# An antibody Fv against a CheW-like domain

The starting design is an antibody Fv set against several strands of a CheW-like domain-containing protein from Chloroflexota. Every structure and outcome here is a prediction, with no measured affinity behind it.

Target sequence: MMSIMMKMKSEQLAILTVRVGEQLWGFLIEDVVEVAAMVALSSPPGKPPHLLGFANRHGDVMPVLDLRVMLGLGASTVDINTLFVVVRWQGKLTGLVVDDVLQVDYFPSDALSETRNAGQYIRGIIRYNEHLIQVLAVEPLVYEV

Starting design: VH: QVQLVQSGAEVKKPGSSVKVSCKASGGSISRLAISWVRQAPGQGLEWMGWILLVEDKINYAQKFQGRVIITADESSNTAYMELNSLKSEDTAVYYCAKLPPGVVGRNLKLYADAFEIWGQGTMVTVSS VL: DIVLTQTPLSLPVSLGDQASISCRSSQSLLTSNGITFLHWYLQKPGQSPKLLIYKVSNRASGVPDRFSGSGSGTDFTLKISRVEAEDLGVYFCSQSTESNIITFGAGTKLELK

Here is the predicted structure of the unmutated complex.
């Protein structure tokens, strides 16, 4: 029973699907801490274009990055309705602004085709039924501060 | 494209039970959050509960707790809603609907978004 | 439970009119993360409900831009800039602020004068 239940759980991927530009992107749900609407940011002078500023979320200070800029797209238009995804890597928190947060989608674990260094931030691609989702690797995103 | 097709209309006596089926196509029932919503004649919509097999999660509306049983069977790709101890007030159209799992707050609550895809509805009439 | 009160319950219109439907919540729908899970559905006669607007102001796929949603906290509005015959039916607001508690407004019937 325990072995079968662990096998069934490990055979599923839960992906937070987001839109950045005209493309669908995904985060492994295990990398996601929360989704939030924009808050006031502290912006140091001279910051790089992809750094929007710093937020205090429940006592945790974290950088908030513009994922459009990091993916080579034009800068986000940021307002009170802008959403960001908080990710974690080895205890470090980072907020990532996206164009829209869609939903959590579930896939068989073998639906993810991992790519070897295909892109700086890409872990792999899911092609499953009508879904085409580029899955982000959070480690390189977290270290872009 | 996901589609949801429900079982046919039923006439029941008070005190009995009804079990409505909702067959999915275009996706595996185990990976869909399936919700049940009813509508009494000439009245509004009333949420009953949802199931998501892949997360082993079921939630019931407080009003129906203890009377409703929501299940799903992966082999038949079908979700079920069973309502027990029927009363005349339970006369309604019963819908299944796909609830896209959403993300809410720090704790990543999975079911907080809108009903995107609906079944055609099943009329259940409770009369003596 | 969070109660949603819609006004008006019946809204007679002529084709081409602007229509406005209010949904008021018994308590704030603003989550601690600043997201508001307030949605709108249209149910045409003899049909299942269909999603129009999600999270206050986002149009669902295939919904014309004559539909818009706005509001915050406890007060929300659905507007139709120019009513067409296909828009007639019953409009419901819904909230899903707590994932295990989903409620609907009583509905607003949009009908011809």
């Amino acid at each position: 029973m325990m072995s079968i239940m662990m096998k069934m759980k490990s055979e599923q991927l839960a992906i937070l699907t987001v839109r950045v530009g005209e493309q669908l992107w995904g985060f492994l749900i295990e990398d996601v801490v929360e989704v939030a609407a924009m808050v006031a940011l502290s912006s140091p002078p001279g910051k790089p274009p992809h750094l929007l500023g710093f937020a205090n979320r429940h006592g945790d200070v974290m950088p908030v990055l513009d994922l459009r800029v990091m993916l080579g797209l034009g800068a986000s238009t940021v307002d009170i309705n802008t959403l960001f995804v908080v990710v974690r890597w080895q205890g470090k928190l980072t907020g990532l602004v996206v164009d829209d947060v869609l939903q959590v989608d579930y896939f068989p674990s073998d639906a993810l085709s991992e790519t070897r260094n295909a892109g700086q931030y890409i872990r792999g691609i899911i092609r499953y039924n009508e879904h085409l989702i580029q899955v982000l690797a959070v480690e390189p995103l977290v270290y872009e501060v | 494209q996901v589609q949801l097709v429900q079982s046919g209309a039923e006439v029941k006596k008070p005190g009995s039970s009804v079990k409505v089926s909702c067959k999915a196509s275009g996706g595996s029932i185990s990976r869909l959050a399936i919700s049940w919503v009813r509508q009494a004649p000439g009245q509004g919509l009333e949420w009953m509960g949802w199931i998501l097999l892949v997360e082993d999660k079921i939630n019931y509306a407080q009003k129906f707790q203890g009377r409703v049983i929501i299940t799903a069977d992966e082999s038949s790709n079908t979700a079920y809603m069973e309502l027990n101890s029927l009363k005349s007030e339970d006369t309604a159209v019963y819908y299944c609907a796909k609830l896209p799992p959403g993300v809410v707050g720090r704790n990543l609550k999975l079911y907080a978004d809108a009903f995107e895809i609906w079944g055609q509805g099943t009329m259940v009439t409770v009369s003596s | 439970d969070i109660v949603l009160t819609q006004t008006p319950l019946s809204l007679p219109v002529s084709l081409g009119d602007q229509a406005s439907i209010s949904c008021r919540s018994s308590q704030s729908l603003l989550t601690s993360n600043g997201i508001t899970f307030l949605h709108w559905y249209l149910q045409k006669p003899g049909q299942s409900p269909k999603l129009l607007i999600y999270k206050v102001s986002n149009r669902a796929s295939g919904v014309p831009d004559r539909f818009s949603g706005s509001g915050s906290g406890t007060d929300f509005t659905l507007k139709i800039s120019r009513v067409e015959a296909e828009d007639l039916g019953v409009y419901f607001c819904s909230q899903s602020t707590e994932s295990n508690i989903i409620t609907f407004g009583a509905g607003t019937k949009l009908e011809l004068k």

H: and L: mark the antibody's heavy and light chains, each numbered sequentially, and unprefixed residues belong to the target.

H:R31, H:L52, H:V54 and H:E55 gather around the target's Y106. In CDR-H3, H:P101 pairs backbone to backbone with V104. The light chain lies along the V35 to A37 strand through L:N33 and L:I35, while L:Y54 and L:K55 reach D100 and V101. This design is the current lead until a candidate outranks it.

## The heavy chain from Q103 to P108

Q: What does H:P100→Q do in CDR-H3?

A: The candidate ranks about level, so the current lead stays. Proline rests against Q103, whereas glutamine's amide hydrogen-bonds to it. Elsewhere H:L108 meets E34 and L:N33 loses its bond to the V35 backbone, so gains and losses may cancel.

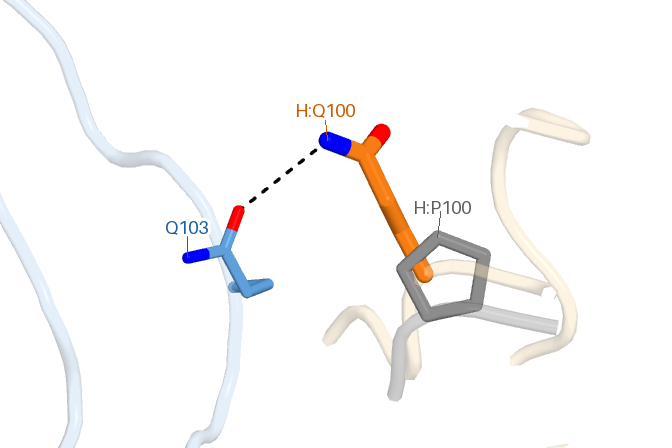
H:P100→Q beside Q103, with the old side chain gray, the new one orange and the target blue. Here and below, any dashes link polar atoms that lie close in one sampled model; the discussion ignores those that don't recur across predictions.

Q: How does H:R31→N + L:I35→L fare, altering CDR-H1 and CDR-L1?

A: It ranks far lower. The arginine hydrogen-bonded to Q12 and lay across Y106, F107 and P108, while the isoleucine touched V35, A36 and L83. Asparagine has less reach and leucine branches differently, but without a reliable pose neither can be singled out.

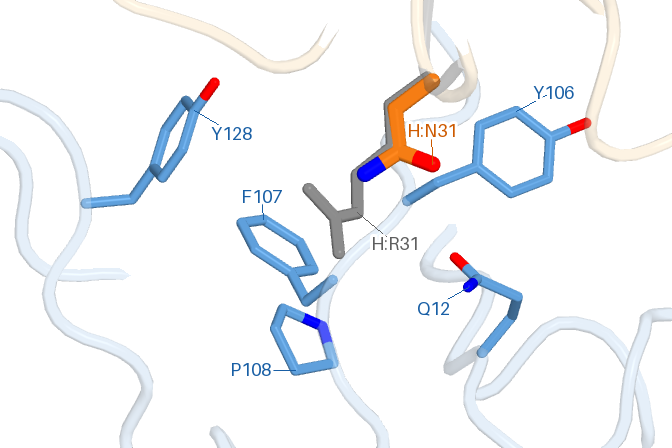
H:R31→N with Q12, Y106, F107, P108 and Y128.

Q: What about H:P101→S in CDR-H3?

A: The ranking is essentially unchanged, and the mutation is not kept. Serine preserves the backbone bond to V104 and adds contact with Y106. That bond evidently does not need proline's ring.

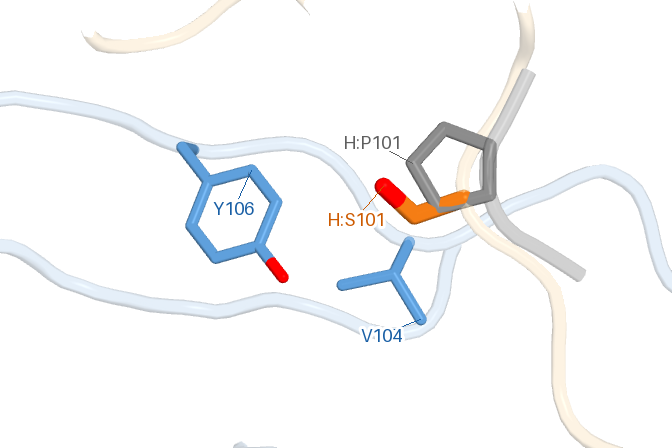
H:P101→S beside V104 and Y106.

Q: Where does H:R31→W + H:L108→Y + L:K55→Y land?

A: This is expected to be a much weaker binder. Aromatic rings replace the arginine at Q12, the leucine against I29 and the lysine bonded to the V101 backbone. Added bulk or lost positive charge could matter, but no dependable pose emerges to tell us.

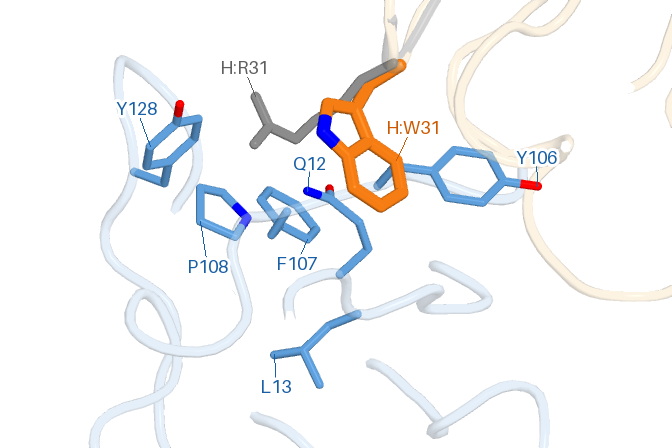
H:R31→W overlaid on the earlier design's pose, near Q12, Y106 and P108.

## CDR-H3 and its surroundings

Q: What comes of H:N59→E + H:P101→I + L:Y54→H, in CDR-H2, CDR-H3 and the light framework?

A: It ranks higher and becomes the current lead, carrying all three mutations forward. Isoleucine keeps the V104 backbone bond, histidine inherits tyrosine's bond to D100, and H:59 has no steady contact either way.

The pose shifts: H:G105 pairs with the V35 backbone as L:N33 lets go of it, and H:R106 and H:L108 meet E34. This wider CDR-H3 footprint may explain the gain, though no single mutation can claim it.

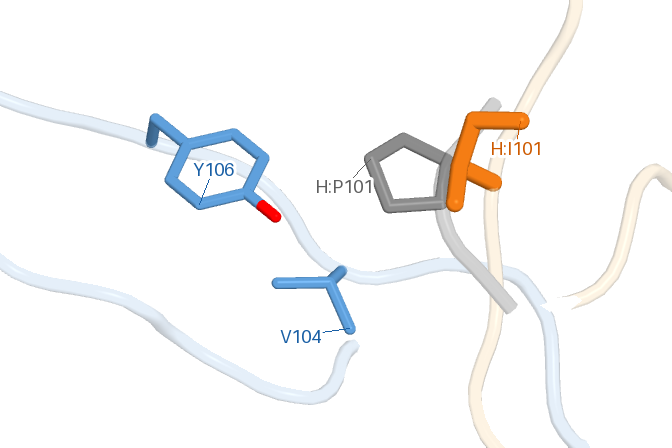
H:P101→I beside V104 and Y106.

Q: And H:A33→L, in CDR-H1?

A: The candidate falls far lower in the ranking. Neither side chain steadily touches the target, yet H:R106 leaves E34 and approaches the like-charged R88. The larger leucine may displace CDR-H3, at a cost that a new contact between H:I101 and V104 does not repay.

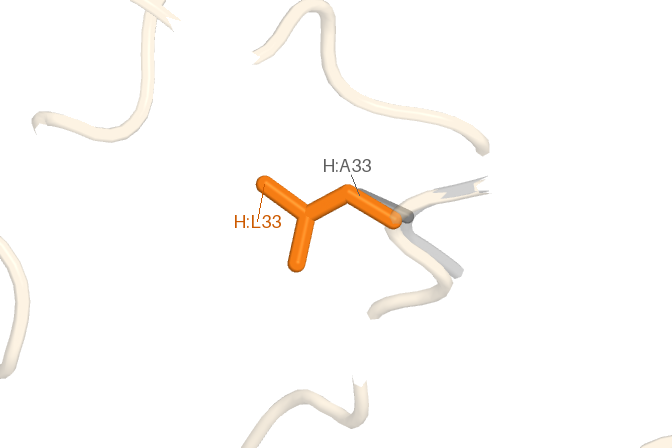
H:A33→L, with no target residue close enough to draw.

Q: How does H:G27→V + H:V54→K + H:V104→T, spanning the heavy CDRs, compare?

A: A weaker binder is expected. Lysine stays against Y106 and hydrogen-bonds to Q12, while H:R31 loses its hold on Q12, Y106 and P108. H:27 stops grazing N129, and H:104 still only brushes V35. Lysine may compete with the arginine, but it is not tested alone.

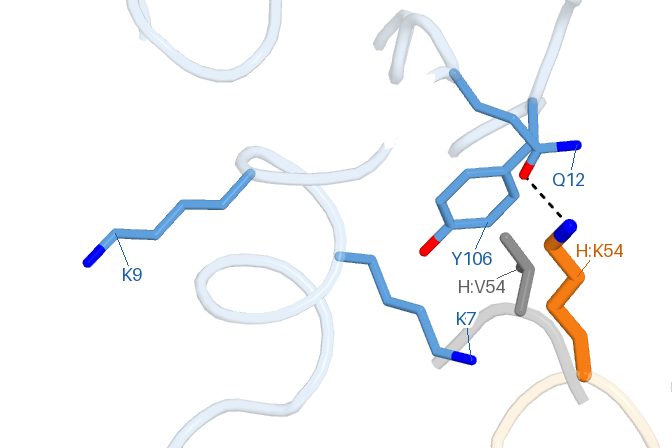
H:V54→K near K7, K9, Q12 and Y106.

Q: What happens with H:Y111→L in CDR-H3?

A: It ranks lower. Neither residue holds the target steadily, but H:G105 loses its backbone pairing with V35 and L:I35 leaves A36. In this setting the ring may help support the loop.

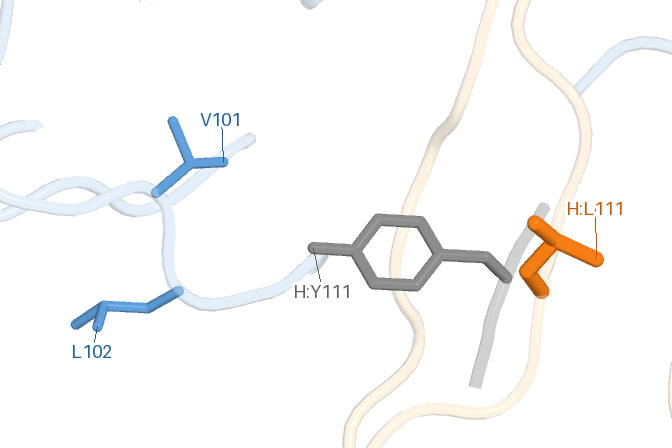
H:Y111→L near V101 and L102.

## The Y106 patch and the nearby strands

Q: What follows from H:R31→M + H:L108→W?

A: We expect a much weaker binder. Methionine covers Y106, F107 and P108 but cannot replace arginine's hydrogen bonds to Q12 and, in the current lead, Y128. Leucine sat against V32 and E34, whereas tryptophan only skims I4, I29 and V32.

H:D56 gains a salt bridge to K7, and the V35 backbone trades H:G105 for L:N33. Either mutation could be behind the decline.

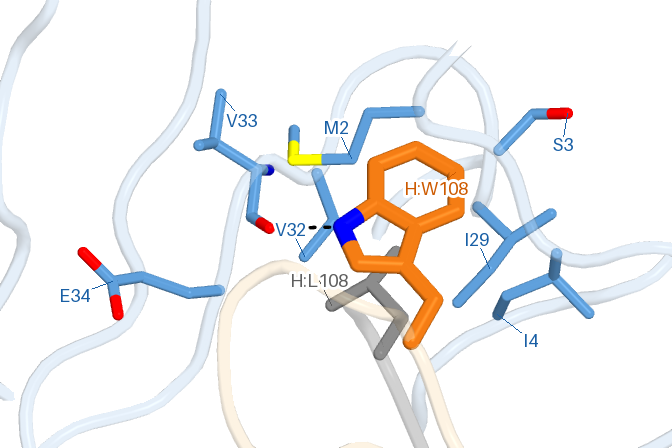
H:L108→W near I4, I29, V32 and E34.

Q: How does H:I101→T compare?

A: Threonine ranks lower. The V104 backbone bond survives, so the contacts do not explain the drop. Both side chains are beta-branched, which suggests that isoleucine's larger, nonpolar surface better suits the neighborhood of V104 and Y106.

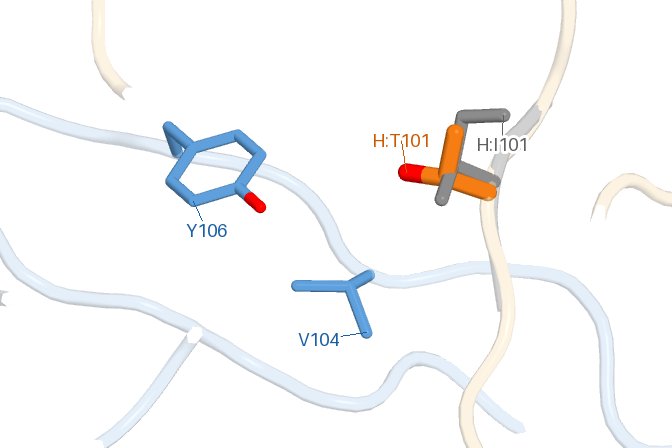
H:I101→T beside V104 and Y106.

Q: What of H:R31→K + H:G102→Y + L:K55→D?

A: This candidate ranks far lower, and its pose is uncertain. Lysine keeps arginine's charge but offers fewer hydrogen-bond donors. Tyrosine adds bulk where glycine skirted Q103 and V104. Aspartate replaces a lysine that now forms a salt bridge with D100, inviting repulsion. Any of these could contribute.

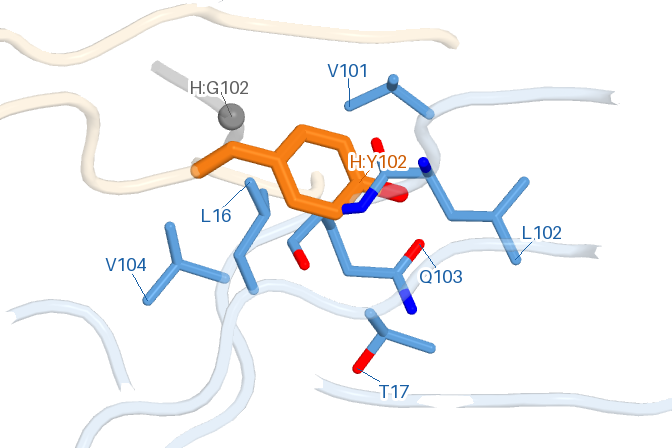
H:G102→Y overlaid on the earlier design's pose, near L102, Q103 and V104.

Q: Where does H:R31→N + H:P100→T stand?

A: It is expected to be a weaker binder. Asparagine retains Y106 but loses Q12, Y128 and P108, while threonine touches Q103 as proline did. H:L108 gains I29, and the L:K55 salt bridge disappears. The shortened reach at H:31 is a plausible cause, though not an isolated one.

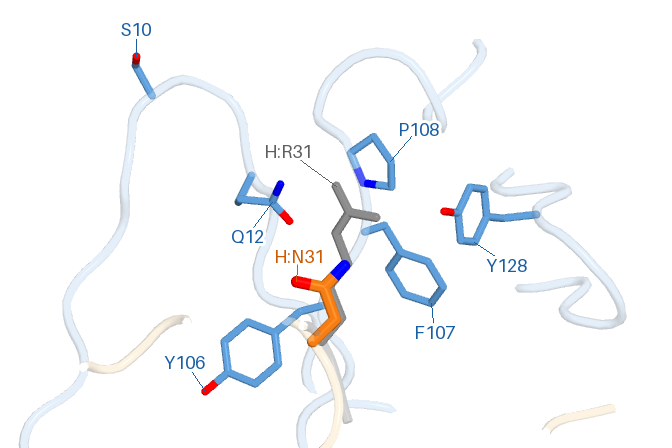
H:R31→N with Q12, Y106, P108 and Y128.

## Around L102 and Q103

Q: What do H:P100→Q + H:Y111→L do together?

A: The pair is expected to be a stronger binder, and both mutations enter the current lead. Glutamine lies against Q103 as proline did, and H:111 still has no steady contact. However, H:K98 and H:E116 now hydrogen-bond to Q103, and H:L108 reaches I29. H:V103 leaves V104, and the L:K55 salt bridge is lost.

Glutamine alone was neutral in the starting design, and leucine alone ranked lower. Together they may reshape the loop so that polar side chains can surround Q103.

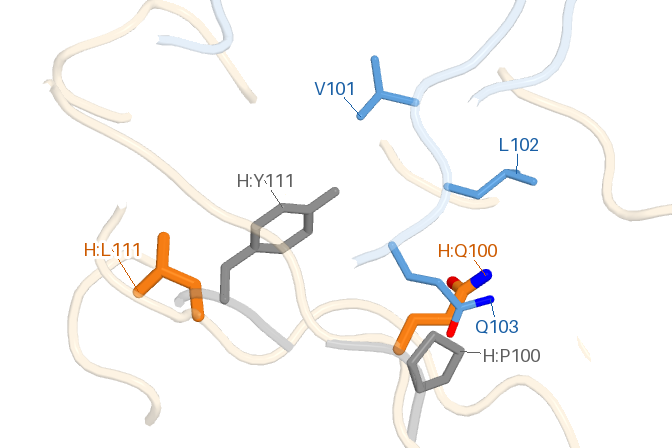
H:P100→Q + H:Y111→L near V101, L102 and Q103.

Q: How does H:R31→N + H:D113→L fare?

A: It ranks below the current lead. Asparagine keeps Q12 and Y106 but gives up F107 and P108. Leucine, like the aspartate in CDR-H3, only grazes L102, and L:H54 loses contact with that residue. H:V103 meets I29 and the L:K55 salt bridge returns, apparently without making up the difference.

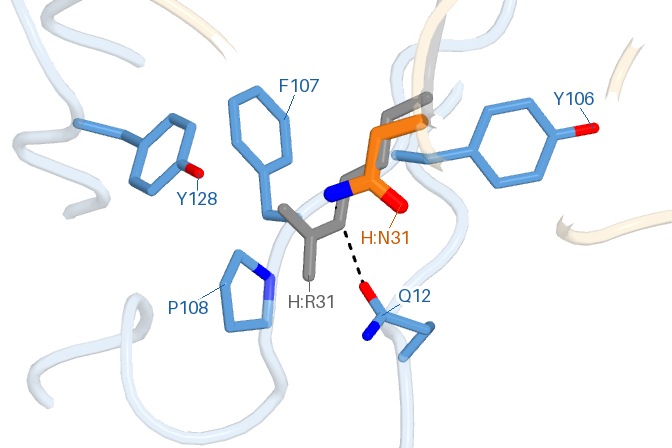
H:R31→N with Q12, Y106, F107 and P108.

Q: What about H:V54→N + L:I35→Y + L:S57→Y?

A: A far weaker binder is expected. Asparagine loosens valine's contact with Q12 and Y106. Tyrosine at L:35 abandons V35 and A36 for L83 and V101, and L:57 no longer brushes N81. H:I101 gains side-chain contacts, but H:K98, H:Q100 and H:E116 all release Q103. The damage looks widespread, and its source cannot be separated.

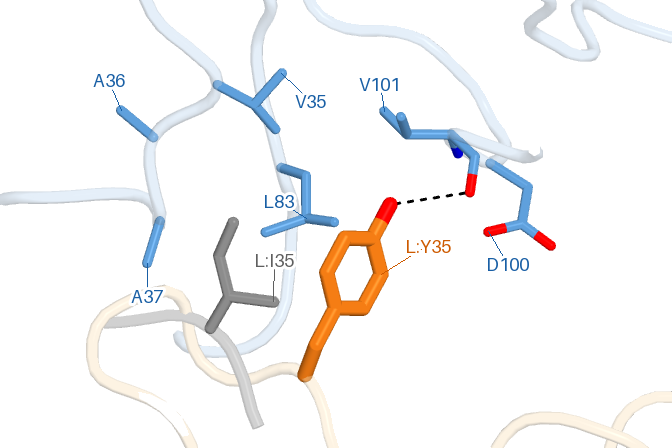
L:I35→Y among V35, A36, L83 and V101.

Q: What does H:D113→S do?

A: It ranks higher and becomes the current lead. Serine gives up aspartate's faint contact with L102, yet H:I101 settles against V104 and Y106, and L:K55 regains its salt bridge to D100. Removing a negative charge in the region of D100 may favor that pairing. The bridge also returned with leucine here, although H:R31→N obscured that comparison.

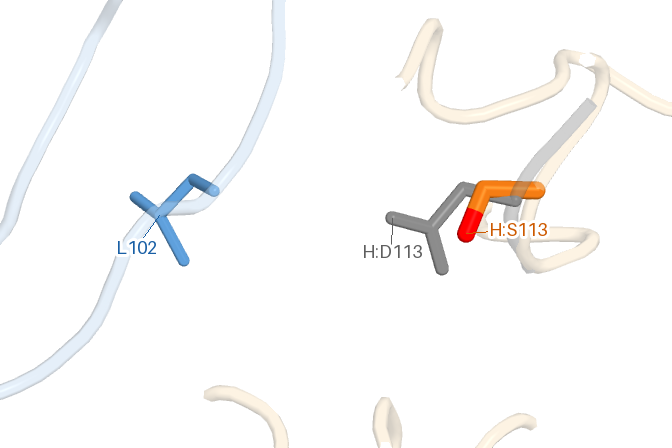
H:D113→S beside L102.

## The whole interface

This last lead is the best design overall and ranks far higher than the start, with a confidently predicted interface. It carries H:N59→E + H:P100→Q + H:P101→I + H:Y111→L + H:D113→S + L:Y54→H.

Final design: VH: QVQLVQSGAEVKKPGSSVKVSCKASGGSISRLAISWVRQAPGQGLEWMGWILLVEDKIEYAQKFQGRVIITADESSNTAYMELNSLKSEDTAVYYCAKLQIGVVGRNLKLLASAFEIWGQGTMVTVSS VL: DIVLTQTPLSLPVSLGDQASISCRSSQSLLTSNGITFLHWYLQKPGQSPKLLIHKVSNRASGVPDRFSGSGSGTDFTLKISRVEAEDLGVYFCSQSTESNIITFGAGTKLELK

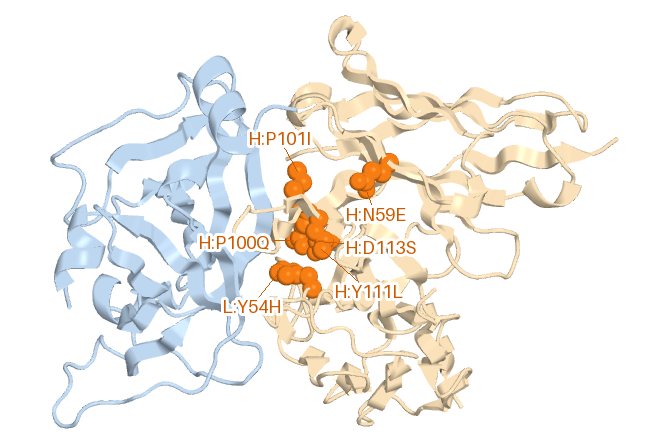
The final complex, with the target pale blue, the binder pale orange and the changed side chains as orange spheres.

Q: What does this target want from a binder?

A: Around Y106, the predictions favor arginine at H:31, long enough to cover the patch while bonding to Q12 and Y128, with valine at H:54 alongside. Every candidate replacing either ranked lower, though always with other mutations present.

Along the neighboring strand, they favor backbone pairing with V104 from a nonpolar H:I101, and polar partners for Q103 in H:K98 and H:E116, with H:Q100 and H:L111 introduced together. Positive side chains meet the acidic sites: L:K55 at D100, and H:R106 at E34 and D60. Aliphatic H:L108 and L:I35 cover I29 and V32, and V35 and A36, respectively, while small, neutral serine suits H:113.

The predictions disfavor leucine at H:33, threonine at H:101, and the combinations that put large rings at H:102, H:108 or L:35 or removed the lysine at L:55. Even residues with no steady target contact deserve care, since they appear to position those that make one.